A surface rich in isoleucine and phenylalanine, with polar side chains and strand backbone running through it, poses a mixed chemical problem: a binder must fit the greasy patches while paying for any polar group it cuts off from water. The target here, stringent starvation protein B from Arcobacteraceae, presented such a site to a 63-residue, three-helix minibinder. All structures and binding outcomes described here were computed, not measured.

Target sequence: MTQNITENIEFQELIQNHCKEQIDFFISKGIDFSVIANISNITFNPDLPNDLKDNLSKFSLFTLAGYTFQSAHIKDESLYFEAGFGKDNFGSLVEIPFNSIFQIIKNDNIVFINISATLENSNKNPKNKSMNAFKNNPKNSKFN

Starting binder sequence: MEQTPLEQYLELFAEQLRQHMKRANYPISEEEVRQAVEKLREILESDDQFRWAIIGLLKIRLQ

The two are predicted to dock like this:
Amino acid sequence: MTQNITENIEFQELIQNHCKEQIDFFISKGIDFSVIANISNITFNPDLPNDLKDNLSKFSLFTLAGYTFQSAHIKDESLYFEAGFGKDNFGSLVEIPFNSIFQIIKNDNIVFINISATLENSNKNPKNKSMNAFKNNPKNSKFN
Amino acid sequence: MEQTPLEQYLELFAEQLRQHMKRANYPISEEEVRQAVEKLREILESDDQFRWAIIGLLKIRLQ
Repeated sequence: MTQNITENIEFQELIQNHCKEQIDFFISKGIDFSVIANISNITFNPDLPNDLKDNLSKFSLFTLAGYTFQSAHIKDESLYFEAGFGKDNFGSLVEIPFNSIFQIIKNDNIVFINISATLENSNKNPKNKSMNAFKNNPKNSKFN
Repeated sequence: MEQTPLEQYLELFAEQLRQHMKRANYPISEEEVRQAVEKLREILESDDQFRWAIIGLLKIRLQ
């Protein structure tokens, strides 16, 4: 029974900050990128119709290029961008918490992997955000 | 001997983890790295579609 570093709150905060810094770098330099993110923690405004939502995998790929990239910005601990979905190009403002971003991809290279965005550890629905952002249960096993 | 895509992905994850911790001045041990890799392997092996989306060149959904 080992304290896995991925359960350590300090680790989670460091990874979250790195994700934010990587995306901020890409946005600031005008570099297109894609993310794979846990959809259960993503907010769509307006919400997607059911047929479009049914086409999204549990972990979905979002490509930030063109207009979607131009709309991309960071606020607090989330990535925001406007994207169109489906044949009718249903427009929605997408919010993805950094802790829900499992992968960042640039030019077919995986430049960032966040294990905390997995199904077992990805519990970033809006009800849990304030608790995770403010208080965590540290196993704090930095010694081992 | 040539690595499967899963093993290549897990080694990439391990290298990135070492770099993340180095930036944070946290001297992560190889044991801690292996434990994190094992956790990710378990997650990827438990869901074939998830593993395929994460590791392969598949475009599951794109806007």

In the starting model, the binder's first helix ran along target residues I110 to I115 and reached the target helix bearing F11, L14, I15 and H18. Its second helix met target F102, I115 and T118, and its third covered target I36, F59 and F102. Each variant was built on the current lead, the best design up to that point, and compared with it.

The first variant carried F13R, which, on this prediction, would make binding far weaker. In helix 1, binder F13 had rested against target I113 and I115; with arginine, no reliable bound arrangement emerged. The likely cause was the cost of putting a charge against two hydrocarbon side chains. The starting design remained the current lead.

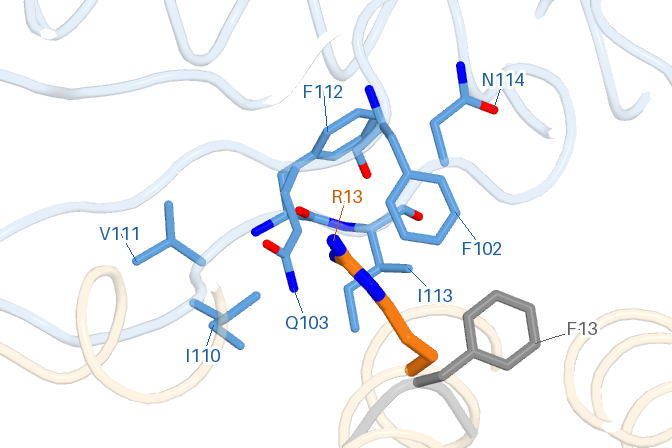
F13R, overlaid on the earlier design's pose, with the old side chain in gray, the new one in orange and target residues, including F112 and I113, in blue. Each close-up shows one of several predicted models, with close polar atoms joined by dashes; the text goes by what most predictions agree on, which may be fewer bonds.

With Q49E, the modelled binder held the target about as firmly as before, and the mutation was not kept. Binder Q49, in helix 3, had no consistent partner, and the glutamate only grazed target K58. Opposite charges that meet so loosely probably gain little over staying in water.

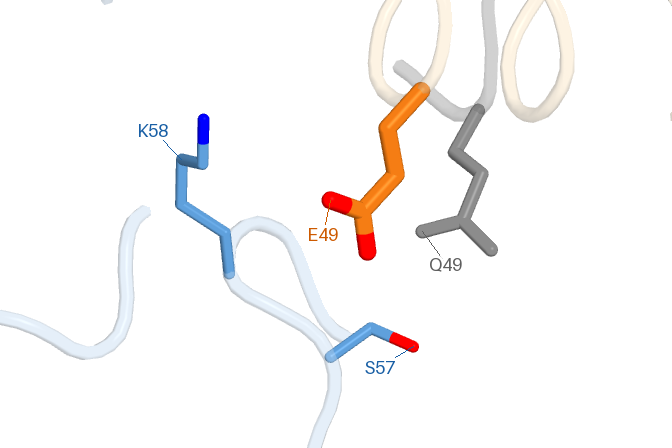
Q49E beside target S57 and K58.

For the F50L/L57H/L58G variant, predicted affinity stayed roughly level, leaving the current lead in place. Leucine at binder position 50 reached target F59 and F102 as phenylalanine had, suggesting that an aromatic ring was dispensable there. In the loop after helix 3, the new H57 brushed target I36, while position 58 stayed out of steady contact. Elsewhere, binder A24 parted from target L14.

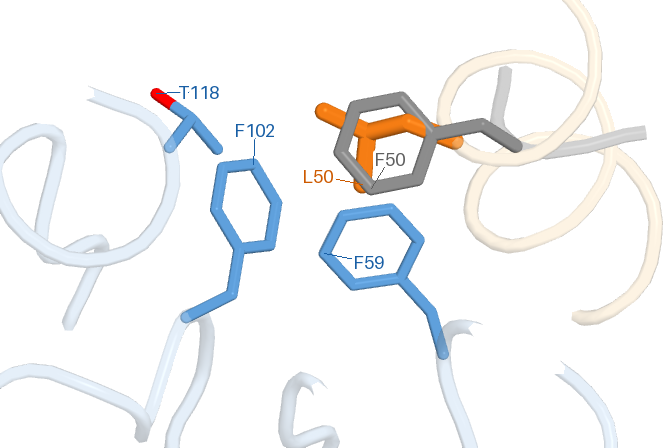
F50L among target F59, F102 and T118.

Modelling suggested that, upon L40M/I54A/L57H, the binder gained affinity, and this variant became the current lead. In helix 2, M40 kept leucine's contacts with target F102 and I115. In helix 3, A54 gave up target I36 but stayed against F102, and a backbone hydrogen bond now joined it to target Q103. Binder H57 found target L61, where leucine had lacked a partner, although binder I28 left target I5. A smaller residue at 54 may have let the backbone approach, but the gain could not be assigned to any one mutation.

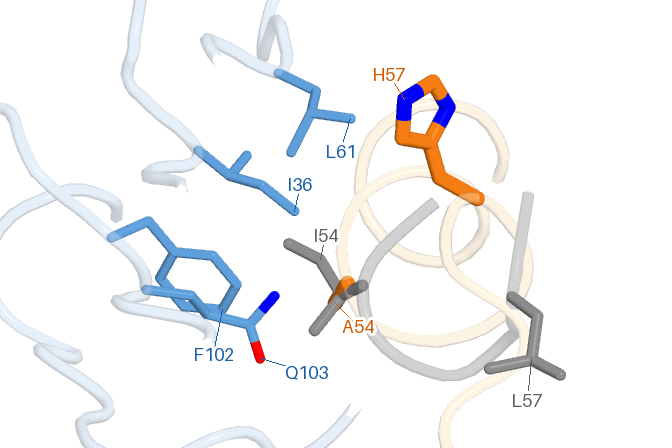
I54A and L57H with target I36, L61, F102 and Q103.

The binder with N25G/Y26K was expected to bind about as avidly as the current lead, and neither mutation was carried forward. Both lay in the loop after helix 1. Position 25 had no lasting contact before or after, while lysine gave up the tyrosine's contact with target I5, which therefore seemed to contribute little.

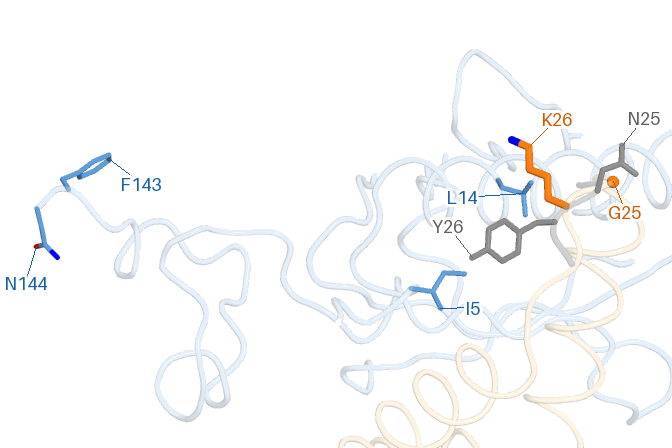
N25G and Y26K with target I5, L14, F143 and N144.

The Y9N/H20Y/L58E variant was set against the current lead, and its computed binding was far inferior, so it was discarded. Binder Y9 had hydrogen-bonded to target Q103 and lain against I110 and I113. Binder H20 had nestled among target I15, H18 and F112, with a hydrogen bond to H18, whereas binder L58 had no regular partner. The variant could not be placed on the target with confidence. Shrinking position 9 may have removed packing, and enlarging position 20 may have crowded its niche, but neither was tested alone.

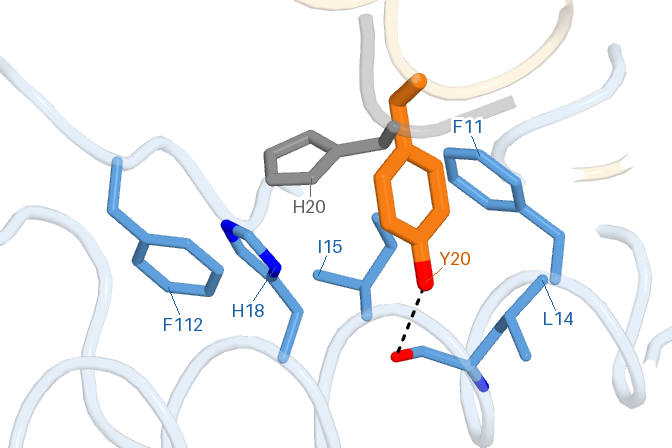
H20Y near target F11, L14, I15, H18 and F112.

F13M was predicted to make binding little different, and the current lead kept its phenylalanine. Methionine retained target I115 but lost I113, and the binder shifted. Binder L17 and M40 gained target I115 and T118, respectively, and binder K39 formed a salt bridge with target E7. In exchange, binder Y9 and M21 lost packing against target Q103 and L14, and binder Q16 lost its hydrogen bond to target I110. Set beside the arginine result, this suggested that nonpolar character mattered more at position 13 than the ring itself.

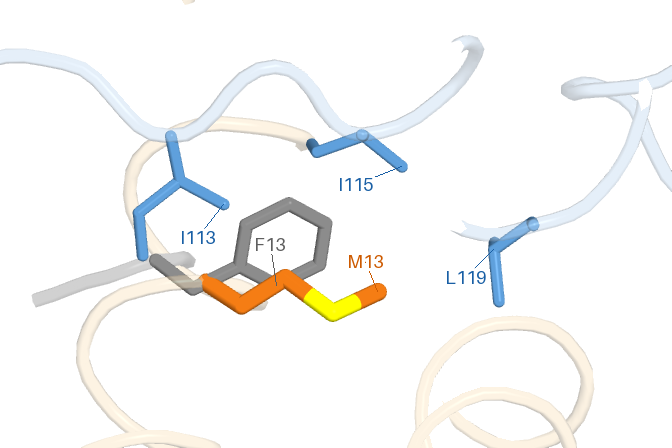
F13M beside target I113, I115 and L119.

With N25Q, the binder held the target about as firmly in the model, and the current lead stood. Neither amide engaged the target steadily from this loop position, so the extra methylene presumably had nothing to act on.

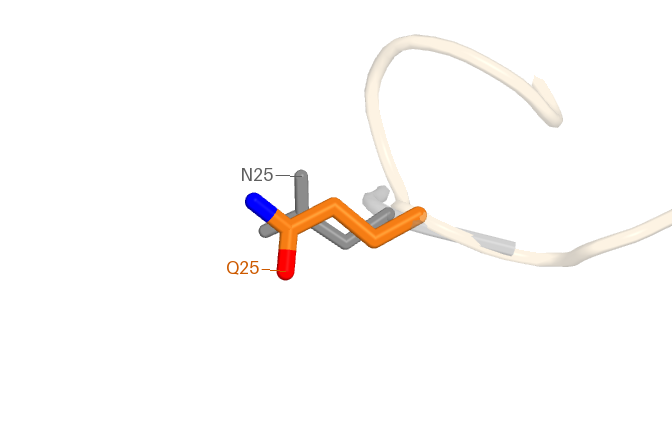
N25Q, with no target residue near enough to be drawn.

For the Q16L variant, predicted affinity rose, making it the current lead. In helix 1, Q16 had hydrogen-bonded to the backbone of target I110 and I113 while touching F112 and I113. Leucine surrendered those bonds and lay across target V111, F112 and I113. An interface hydrogen bond largely replaces one made with water, so burying a well-fitted nonpolar side chain was plausibly the better bargain.

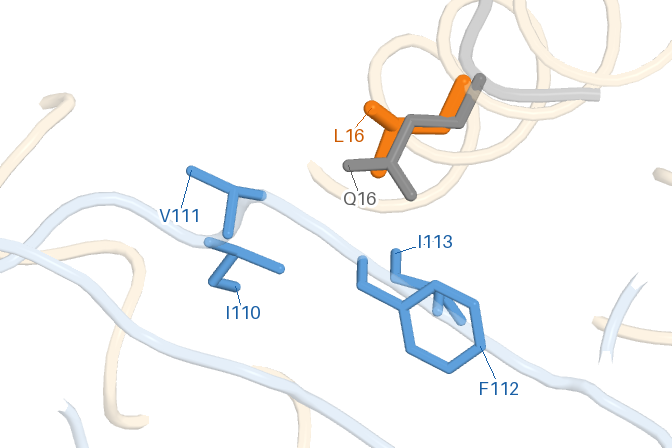
Q16L alongside target I110, V111, F112 and I113.

Upon L16A, modelling suggested, the binder suffered a large loss of affinity, so leucine stayed. Alanine fell short of target V111, F112 and I113, and binder M40 also came away from target F102. Being nonpolar and helix-friendly was apparently insufficient at position 16: the side chain also had to reach across to the strand.

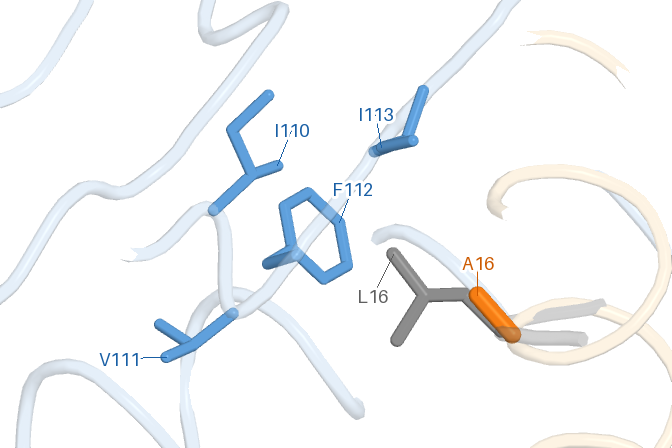
L16A alongside target I110, V111, F112 and I113.

The binder with A53M was expected to bind more avidly than the current lead, and took its place. From helix 3, alanine had only skimmed target I36, F59 and Q103. Methionine settled against target I36 and F59, although binder Y9 lost its packing against target Q103. The long, flexible side chain probably filled hydrophobic space that a methyl group had left open.

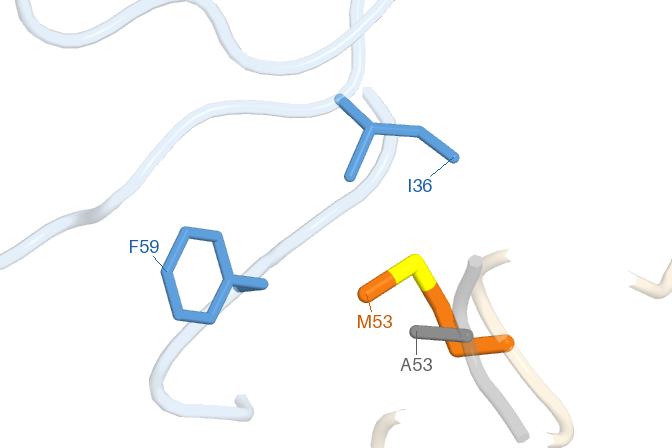
A53M with target I36 and F59.

Set against the current lead, the F13M/H57R variant showed inferior predicted binding and was dropped. Binder position 13 still met target I113 and I115, and arginine met target I105 and I110, as H57 by then did. Elsewhere, binder R23 lost a salt bridge with target E21, while binder M21, Y26 and E32 gained target I15, L14 and I5, respectively. These contacts did not clearly explain the decline. The earlier neutrality of F13M cast suspicion on H57R, but that test had used a different lead.

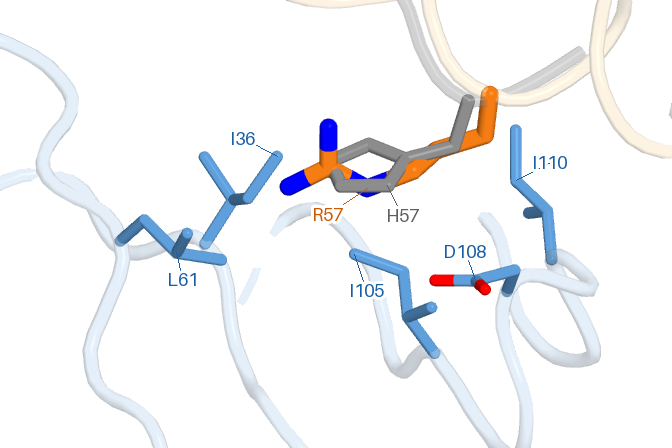
H57R with target I36, L61, I105, D108 and I110.

By the next prediction, I43S/A54L would make binding much weaker, and it was not adopted. In helix 2, I43 had covered target I115 and T118, whereas serine made only glancing contact with target L119, S122 and N123. Binder L54 kept the backbone hydrogen bond to target Q103 but packed against I36 and Q103 instead of F102. The binder moved, gaining some contacts but separating its L16, M21 and K39 from target V111, L14 and I115. Lost hydrophobic cover at 43, added bulk at 54, or both could have been responsible.

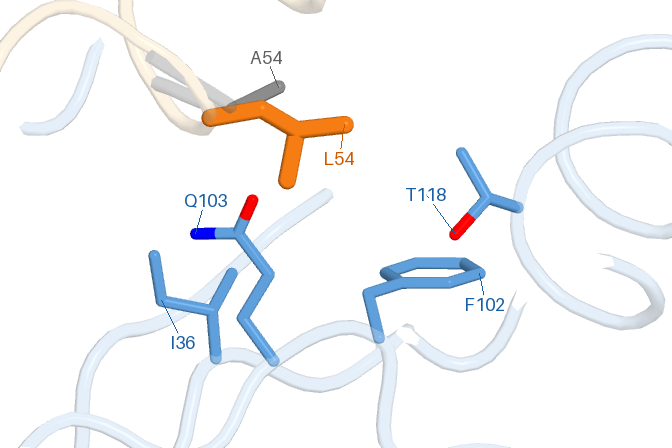
A54L with target I36, F102, Q103 and T118, the old binder overlaid on the new pose.

With L16N, the modelled binder held the target less firmly, and leucine was retained. Asparagine hydrogen-bonded to the backbone of target I113 but lost the packing along V111, F112 and I113. As with glutamine, a polar bond seemed a poor substitute for leucine's fit, though the penalty was smaller than with alanine, which offered neither.

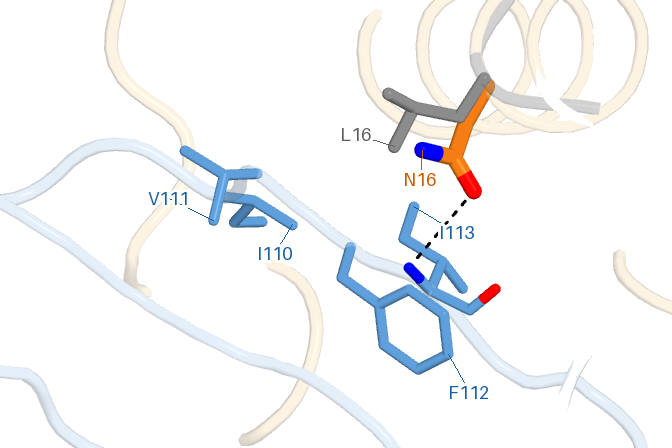
L16N alongside target I110, V111, F112 and I113.

For the F50K variant, computed affinity fell, and the current lead was unchanged. Binder F50 had touched target F59, F102 and T118. Lysine kept target F59 and T118, even adding a hydrogen bond to the latter's backbone, but lost F102. That bond probably could not repay both the missing contact and the placement of a charge in an aromatic patch.

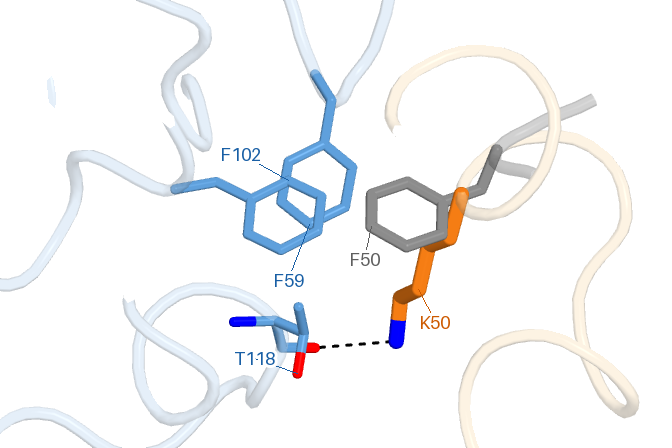
F50K among target F59, F102 and T118.

Modelling suggested that, upon F50L/L58G, the binder gained affinity, and both mutations entered the current lead. Binder L50 let go of target T118 but, unlike lysine, kept both F59 and F102. Binder G58 lightly approached target I105, D108 and I110, where leucine had made no stable contact. Binder Y9 regained packing against target Q103, binder H57 traded target I105 for L61, and binder M53 lost target F59. Glycine may have freed the loop to settle, though its effect was not isolated. The same pair had been neutral alongside L57H in the starting design, so its value appeared to depend on the surrounding sequence.

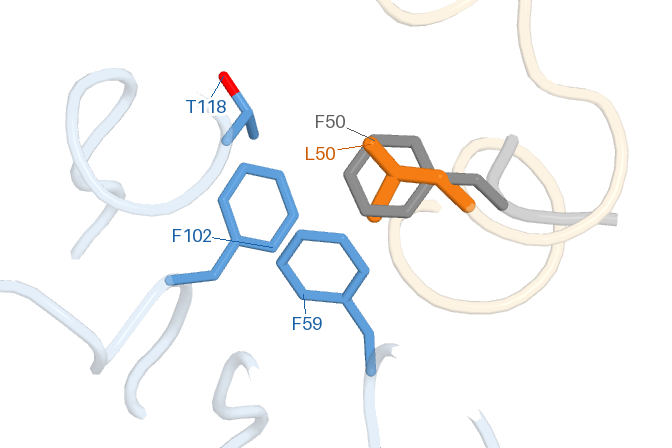
F50L with target F59, F102 and T118.

That variant was the best overall, carrying Q16L/L40M/F50L/A53M/I54A/L57H/L58G. It was predicted to bind far better than the starting design, with a confidently modelled interface.

Final binder sequence: MEQTPLEQYLELFAELLRQHMKRANYPISEEEVRQAVEKMREILESDDQLRWMAIGHGKIRLQ

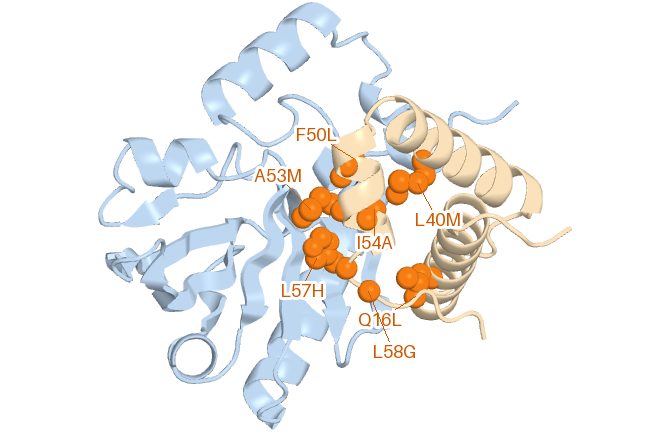
The whole final complex, with the target in pale blue, the binder in pale orange and side chains that differ from the start as orange spheres.

For this target, the predictions favored nonpolar side chains sized to their places. Binder helix 1 carried much of the interface, with leucine at 16 against target V111 to I113 and a large hydrophobic residue at 13 against target I113 and I115. Binder Y9 and H20 flanked them, each combining packing with a hydrogen bond. On helix 2, M40 and I43 covered target F102, I115 and T118. On helix 3, the preferences were a nonpolar residue at 50 touching both target F59 and F102, and methionine at 53 reaching target I36. A small residue at binder position 54, histidine at 57 and glycine at 58 were supported only in combinations, while changes at 25, 26 and 49 offered little. The predictions argued against positive charge at binder positions 13 and 50, a short or polar side chain at 16, and the combinations Y9N/H20Y/L58E, F13M/H57R and I43S/A54L.